# A nanobody on the helical face of Cas2

A tryptophan supplied the largest side chain in a mostly helical site on Cas2, a bacterial CRISPR-associated endoribonuclease. It belonged to a nonpolar patch that also included a phenylalanine and a valine, with arginines and several very small residues nearby. A nanobody directed at this site was mutated one position at a time, and each mutant was compared with the baseline, meaning the best design up to that point. Every structure and outcome here reflects a computational prediction of the interface, and none was measured in a laboratory.

Target sequence: MSMTVVVTRNVSARVRGFLASAMLEVAPGVYTAPRISPAVRERVWAVLSDWFPNEDEASIVMVYQQRDLAGGQAVLTLGSPPIDFVEVDGLVLARRNPSCTER

Starting nanobody sequence: QLQLVESGGGLVQAGGSLRLSCTASGSPFYMGWFRQGPGKEREFVASILWNGDNAYYADSVKGRFTISRDNAKNTLYLQMNSLKSEDTAVYYCAAIPDSLEDPSSLHWGKGTRVTVSS

Co-folded model of the target and the binder:
């Protein structure tokens, strides 16, 4: 079973409405779609990427199953997250790295 | 370029109903309704993916408004029931075209005015 998850912070009502029409909002700012096609997923990400420069202090993270990547998932981000994602022994882990984030 | 034409706005007493329509000149991927009240920012009302059946509503209109579509006519509808004075606004149709050339841009209609008198 493959899942796509989008987690948002501080996004506008336009972004929230778009995500909710394509995905189920299971908690404020958290959207899931267990069976979104790759084509629709890519369109969703394209829309989010195009709209994101107009957002203020927002962040968006999309996670979906991708078996040919280390850790079995793809992680896409918009904004300056306070953490980096690194791979250790086949697992994707979070690490805070504020110096890299500032650049 | 995708063209959107709204209609159906007007003056109605509180508790009444109106049905808004929005016709798109081409096939959409995503369509929705937004509104802007006097002196307020434009706010989300309801939306739908054109090829999906999931409709989403703002909390302020849930249970009172129903979004629907007619794919053969490229037309989006908003049935507004139990209208309240705070529903007074210009209602805008918005859409993302189903086009590889312009895959993510939101296009807007000119709006239709809804006034709810108490």
């Amino acid at each position: 079973m493959s899942m796509t998850v989008v987690v948002t912070r501080n996004v506008s009502a336009r972004v929230r409405g778009f995500l909710a029409s394509a995905m189920l909002e299971v908690a404020p700012g958290v959207y899931t779609a267990p069976r979104i096609s790759p084509a629709v997923r890519e369109r969703v990400w394209a829309v989010l990427s195009d709209w994101f420069p107009n957002e203020d202090e927002a962040s968006i993270v999309m996670v979906y199953q991708q078996r040919d990547l280390a850790g079995g998932q793809a992680v896409l981000t918009l904004g300056s997250p306070p953490i980096d994602f690194v791979e250790v022994d086949g697992l994707v882990l979070a690490r805070r790295n504020p110096s890299c984030t500032e650049r | 370029q995708l063209q959107l034409v709204e209609s159906g706005g007007g003056l109605v007493q509180a508790g009444g109903s109106l049905r808004l329509s929005c016709t798109a000149s081409g096939s959409p991927f995503y369509m929705g309704w937004f509104r802007q009240g006097p002196g307020k920012e434009r706010e989300f009302v309801a939306s739908i993916l054109w090829n999906g059946d999931n409709a989403y509503y703002a909390d302020s209109v849930k249970g009172r408004f129903t979004i629907s579509r007619d794919n053969a006519k490229n037309t989006l509808y908003l049935q507004m029931n139990s209208l309240k004075s705070e529903d007074t606004a210009v209602y805008y149709c918005a859409a993302i075209p189903d086009s590889l050339e312009d895959p993510s841009s939101l296009h807007w209609g000119k709006g239709t005015r809804v006034t709810v008198s108490s």

Residues are numbered sequentially along each chain, without an antibody numbering scheme. In the starting model, all three of the nanobody's binding loops reached the target. CDR1 lay against target F18, CDR2 and its neighboring strands covered the stretch from target G17 to A22, and CDR3 ran along the helix bearing target R43, V47, D50 and W51.

## The loops over target F18 and W51

The CDR1 mutation F29Q was predicted to weaken binding greatly. Binder F29 had rested against target F18 and R43, whereas the glutamine mutant could not be placed on the target with confidence. A phenyl ring suits both an aromatic neighbor and the long side chain of arginine, and a flexible, polar amide was probably a poor substitute.

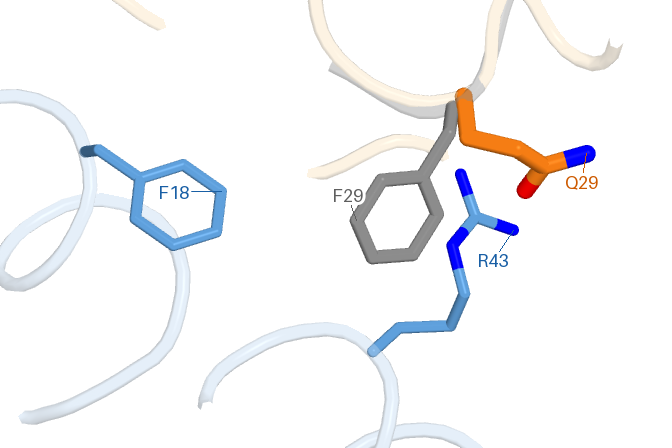
F29Q is shown beside target F18 and R43, with the mutant laid onto the baseline's pose, the old side chain in gray, the new one in orange and target residues in blue. Only one of the repeated predictions is pictured each time, with dashes for its possible hydrogen bonds; the text goes by what most predictions agree on, which may be fewer bonds.

With S104W, in CDR3, predicted affinity fell. The serine had touched target V47 and D50, hydrogen bonded to D50 and formed a backbone hydrogen bond with target W51. No reliable arrangement emerged for the mutant, so its contacts were unknown. Tryptophan lacks the hydroxyl and may have been too large to sit so close to the helix.

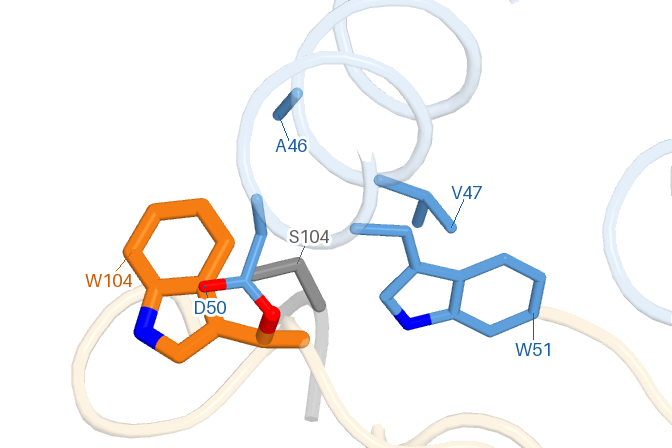
S104W is shown with target A46, V47, D50 and W51.

## The helix bearing target G17 and F18

S47R, on the strand leading into CDR2, came out far behind in the prediction. Binder S47 had hydrogen bonded to the backbone of target G17, and with arginine the binding geometry became uncertain. Because glycine has no side chain, a partner can approach its main chain closely. Such an approach probably left no room for a long, charged residue.

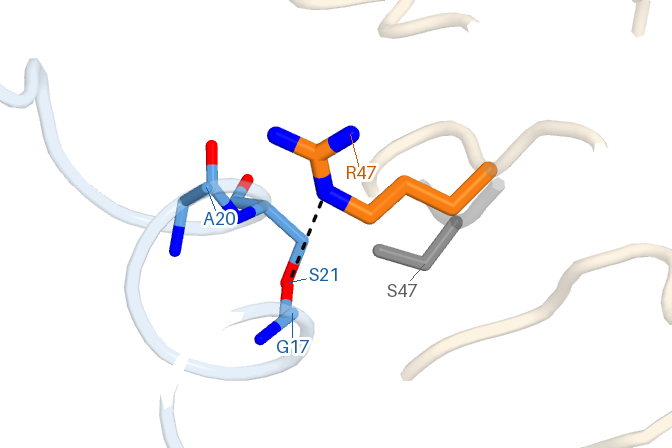
S47R is shown with target G17, A20 and S21.

Y56F, on the strand leaving CDR2, left predicted affinity about where it was, and the starting design remained the baseline. The tyrosine had lain against target G17 and A20 while hydrogen bonding to target E25. Phenylalanine kept only the contact with A20. Since these side chains differ by just a hydroxyl, the bond to E25 appeared to be worth little, as is common for hydrogen bonds that water can readily replace.

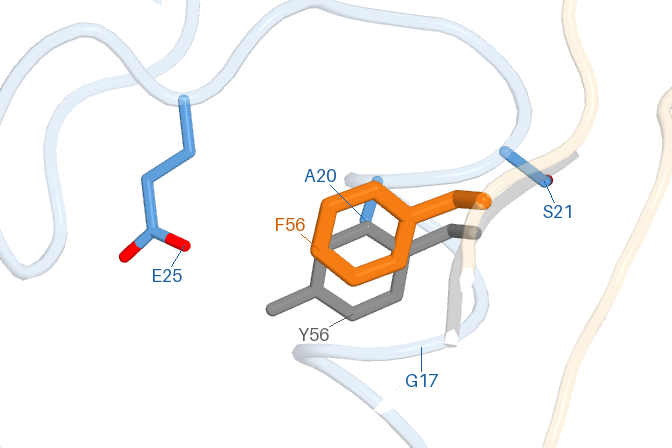
Y56F appears alongside target G17, A20, S21 and E25.

The mutation S47H was predicted to weaken binding. It removed the hydroxyl that had reached the backbone of target G17, and the model offered no trustworthy placement for the resulting nanobody. The setback was smaller than with arginine, but a rigid imidazole ring was presumably still too bulky for the space that serine had occupied.

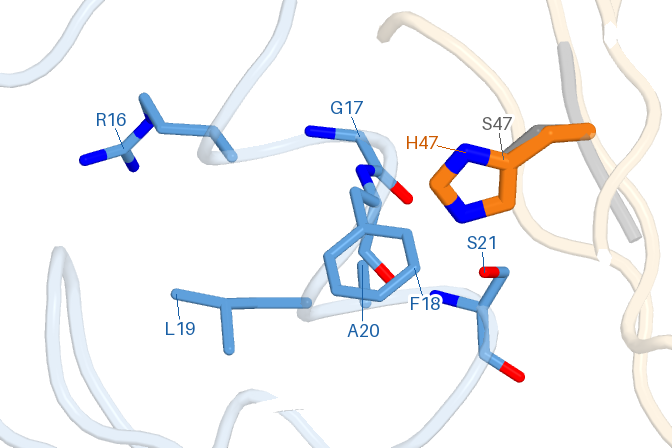
S47H, laid onto the baseline's pose, is shown against target residues R16 through S21.

Predicted affinity fell steeply with F29D. The ring that had met target F18 and R43 was gone, and the mutant's position on the target was unresolved. An aspartate near an arginine might seem to offer a salt bridge, but a carboxylate is costly to strip of water and cannot replace a broad nonpolar surface. Together with F29Q, this suggested that the position depended on hydrophobic or aromatic packing.

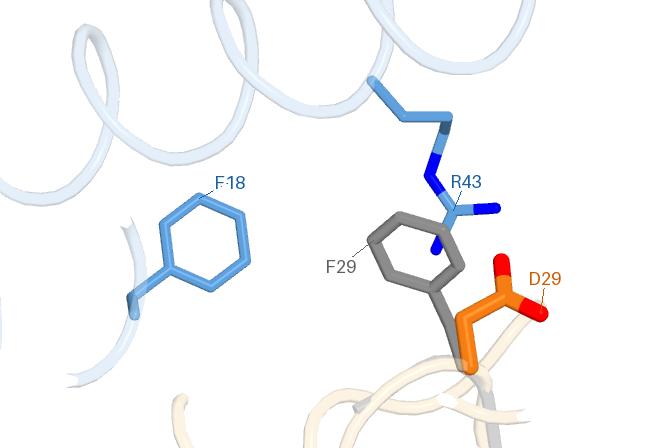
F29D, laid onto the baseline's pose, is shown with target F18 and R43.

S47E finished far behind the baseline in the prediction. Where serine had bonded to the main chain of target G17, glutamate gave no dependable model of the complex. Glutamate is longer than serine and, when charged, cannot donate a hydrogen bond. Because positive and negative replacements had both fared badly, size or the burial of a charge seemed a better explanation than the sign of that charge.

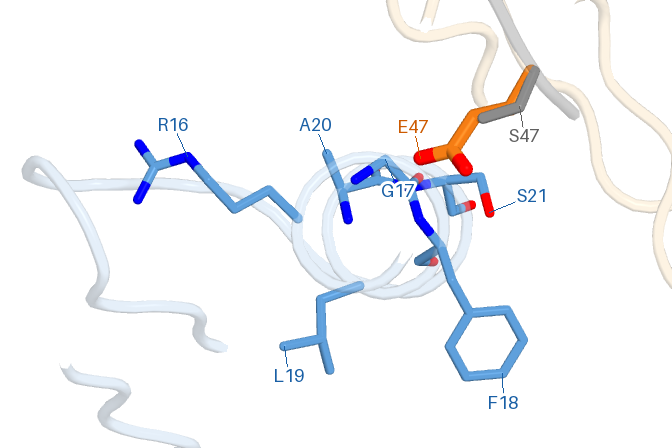
S47E is overlaid on the baseline's pose beside target residues R16 through S21.

## The base of CDR3

I96V made no appreciable difference to predicted binding. Isoleucine had spanned the nonpolar patch of target F18, V47 and W51. Valine, shorter by a carbon, retained V47 alone, while binder F29 picked up a contact with target V40. The patch apparently tolerated a slightly smaller branched side chain, perhaps helped by that adjustment nearby. The mutation was not kept.

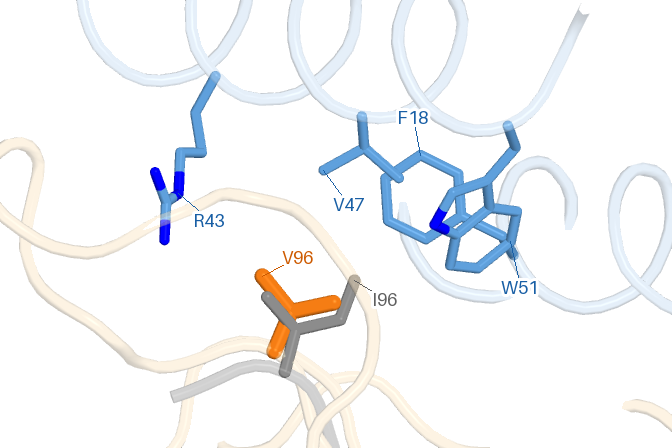
I96V is shown among target F18, R43, V47 and W51.

The neighboring mutation, P97G, came out level in the prediction and was also set aside. Proline and glycine made the same backbone hydrogen bond to target R43. An interaction made through the main chain can survive a change of side chain as long as the loop holds its shape, and here the proline ring did not seem necessary for that.

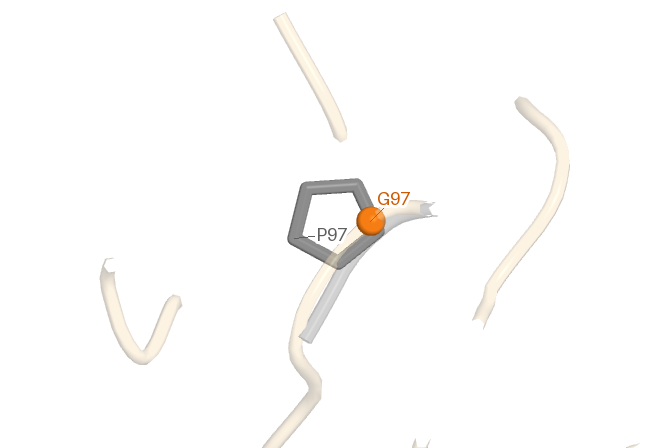
P97G is shown in close-up, with no target residue near enough to be drawn.

## The flanks of CDR2 and CDR3

With Y56S, predicted affinity rose sharply. Serine gave up the tyrosine's hydrogen bond to target E25, but it still touched target G17 and A20 and now hydrogen bonded to the G17 backbone. Elsewhere, binder S47 gained a backbone hydrogen bond with target S21 and binder N54 came against the same residue, while binder F34 lost contact with target R14.

Removing only the tyrosine's hydroxyl had changed little, so the benefit probably came from replacing the ring with a short polar group. That may have let the whole strand settle nearer a helix whose small residues favored a close approach. The Y56S mutant became the baseline.

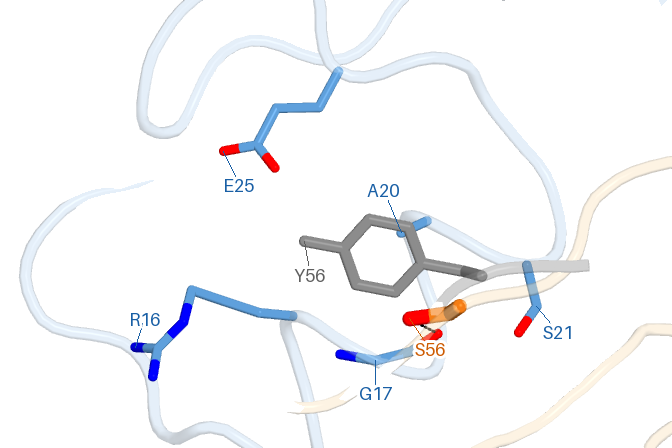
Y56S is shown with target R16, G17, A20, S21 and E25.

S99T, in the middle of CDR3, was predicted to bind about as well as this new baseline and was not adopted. Serine had only grazed target R43, and threonine did the same. The added methyl group apparently had no target surface to rest on.

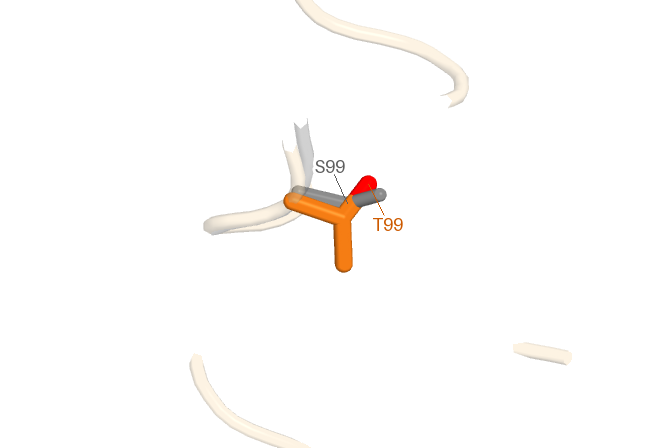
S99T is shown without target residues, none being close enough to draw.

The CDR2 mutant N54A came out behind in the prediction. Asparagine had packed against target S21, whereas alanine made only glancing contact with target A20 and S21. Binder F34 regained its contact with target R14, but this did not make up the difference. Position 54 seemed to need more reach than alanine offered, so shortening a side chain was no general recipe along this strand.

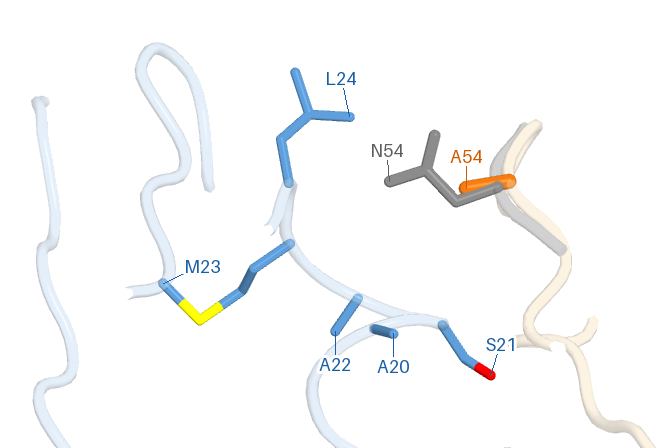
N54A appears beside target A20, S21, A22, M23 and L24.

S104T was predicted to strengthen binding. Threonine preserved the serine's hydrogen bond to target D50, its backbone hydrogen bond with target W51 and its packing against V47 and D50, and it also reached target A46. The likely advantage was a methyl group that filled a little space while the hydroxyl stayed in use, a combination that tryptophan could not have offered. S104T joined Y56S in the baseline.

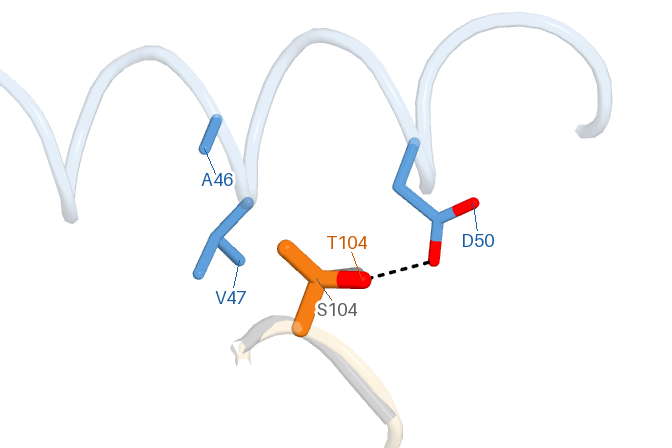
S104T is shown against target A46, V47 and D50.

Predicted affinity held steady with S99D, and the baseline kept its serine. Like that serine, aspartate merely brushed target R43, and no salt bridge appeared. Opposite charges in water tend to contribute little unless they are held close together. With threonine similarly neutral, position 99 looked peripheral to recognition.

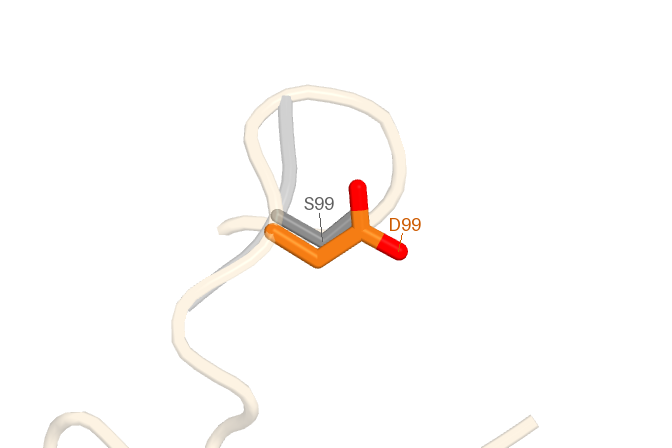
S99D is shown in close-up, with no target residue within drawing range.

## The surface around target R14, S21 and W51

L106K, near the end of CDR3, caused a large fall in predicted affinity. Leucine had lain against target R14 and W51, but lysine found no lasting contact. The rest of the loop changed too: binder D98 lost its salt bridge to target R43, P103 lost its packing on that arginine, and T104 lost its backbone hydrogen bond with target W51. New contacts from binder S99 and L100 to R43 did not compensate. The leucine probably anchored the loop through nonpolar packing, and repulsion between lysine and R14 may have added to the cost.

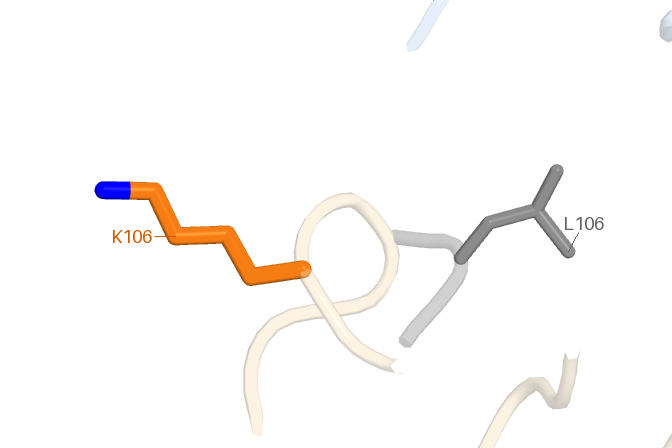
L106K is shown with the earlier binder laid onto the new pose and no target residue near enough to be drawn.

S47F was predicted to weaken binding severely. In this baseline, the serine hydrogen bonded to the backbone of target G17 and also engaged target S21 through side-chain and backbone hydrogen bonds. Phenylalanine exchanged these for packing on target G17, F18 and W51. Binder Y30 gained hydrogen bonds to the F18 backbone and to S21, while binder F29 lost its hold on F18. The new aromatic contacts looked attractive in isolation, but the ring probably disturbed a close polar fit, in keeping with the other large replacements at this position.

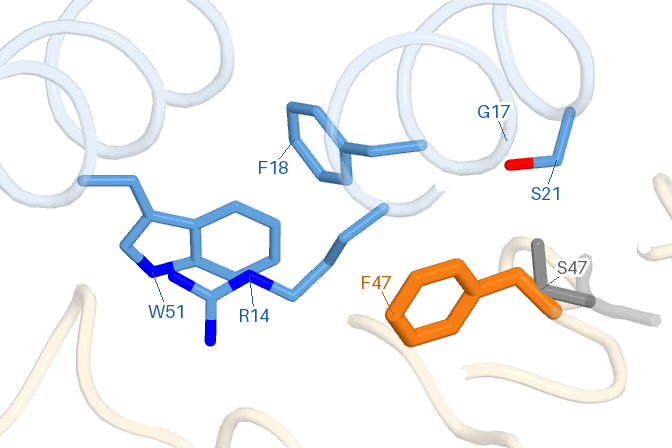
S47F is shown among target R14, G17, F18, S21 and W51.

The CDR1 mutation Y30M put the design far behind in the prediction. Tyrosine had covered target F18 and S21, and methionine retained only S21. Binder S47 traded its earlier hydrogen bonds with S21 for packing and a bond to that residue's backbone. Binder F44 left target A13, although binder I96 gained contact with F18. The flat, rigid ring may have served both to meet F18 and to keep neighboring residues aligned, tasks less suited to a flexible thioether.

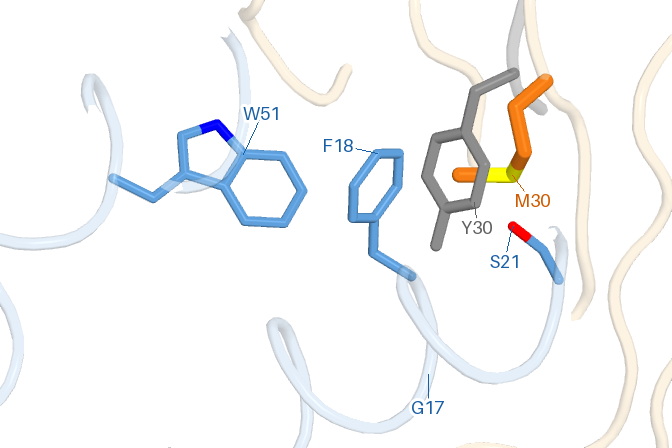
Y30M appears with target G17, F18, S21 and W51.

With L106D, predicted affinity dropped steeply. Aspartate formed a salt bridge with target R14 in place of the leucine's packing on R14 and W51. Meanwhile, binder S56 lost its hydrogen bond to the target G17 backbone, binder P103 came away from target R43, and binder T104 no longer reached target A46. Both charges had now done badly at position 106, which pointed to the missing nonpolar surface as the shared cause. Even a complementary charge pair did not replace it.

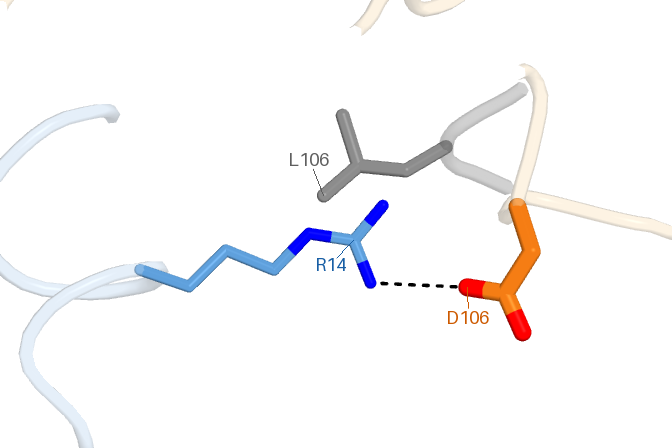
L106D is shown with target R14, the earlier binder having been laid onto the new pose.

The reversion S56Y was predicted to weaken binding greatly. Serine had hydrogen bonded to the backbone of target G17 and nestled against G17, A20 and S21. The restored tyrosine touched target R16, G17 and A20 but made no such bond. The preference for serine thus held with T104 present, supporting the inference that a short hydroxyl-bearing side chain suited this helix better than a ring.

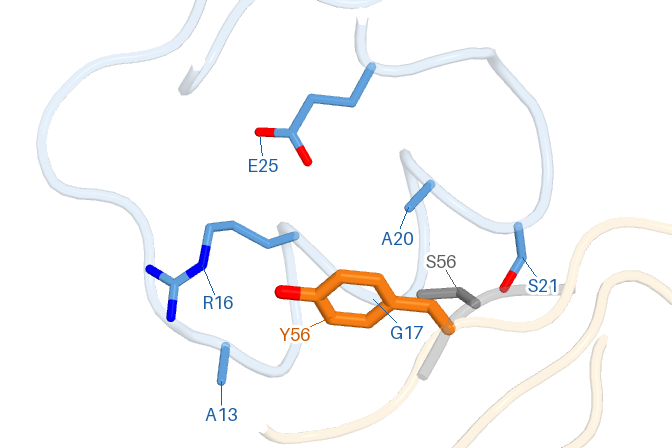
S56Y is shown with target A13, R16, G17, A20, S21 and E25.

## The interface as a whole

The best design carried Y56S and S104T. It came out far ahead of the starting nanobody in the prediction, and its interface was modelled with confidence.

Final nanobody sequence: QLQLVESGGGLVQAGGSLRLSCTASGSPFYMGWFRQGPGKEREFVASILWNGDNASYADSVKGRFTISRDNAKNTLYLQMNSLKSEDTAVYYCAAIPDSLEDPTSLHWGKGTRVTVSS

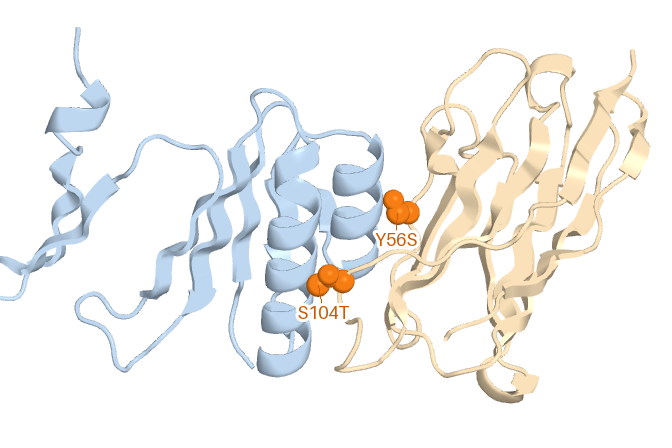
The whole final complex is shown with the target in pale blue, the binder in pale orange and the side chains changed by Y56S and S104T as orange spheres.

The predictions favored small hydrogen-bonding side chains opposite target G17, A20 and S21. Serine was preferred at binder positions 47 and 56, while asparagine at 54 served better than alanine. On the other helix, threonine at binder 104 combined a hydrogen bond to target D50 with modest packing on A46 and V47.

Around target F18 and W51, the predictions favored nonpolar surface: aromatic rings at binder 29 and 30, leucine at 106, and either isoleucine or valine at 96. Binder D98 paired with target R43, and framework residues F34 and F44 met the helix bearing target R14 and G17 in the final model, although these binder positions were never mutated. Positions 97 and 99 tolerated the substitutions tried.

The changes to avoid, by the same predictions, were bulk at binder 47, 56 or 104, loss of the rings at 29 and 30, and charge at 29 or 106, even where a target arginine seemed to invite an acidic partner.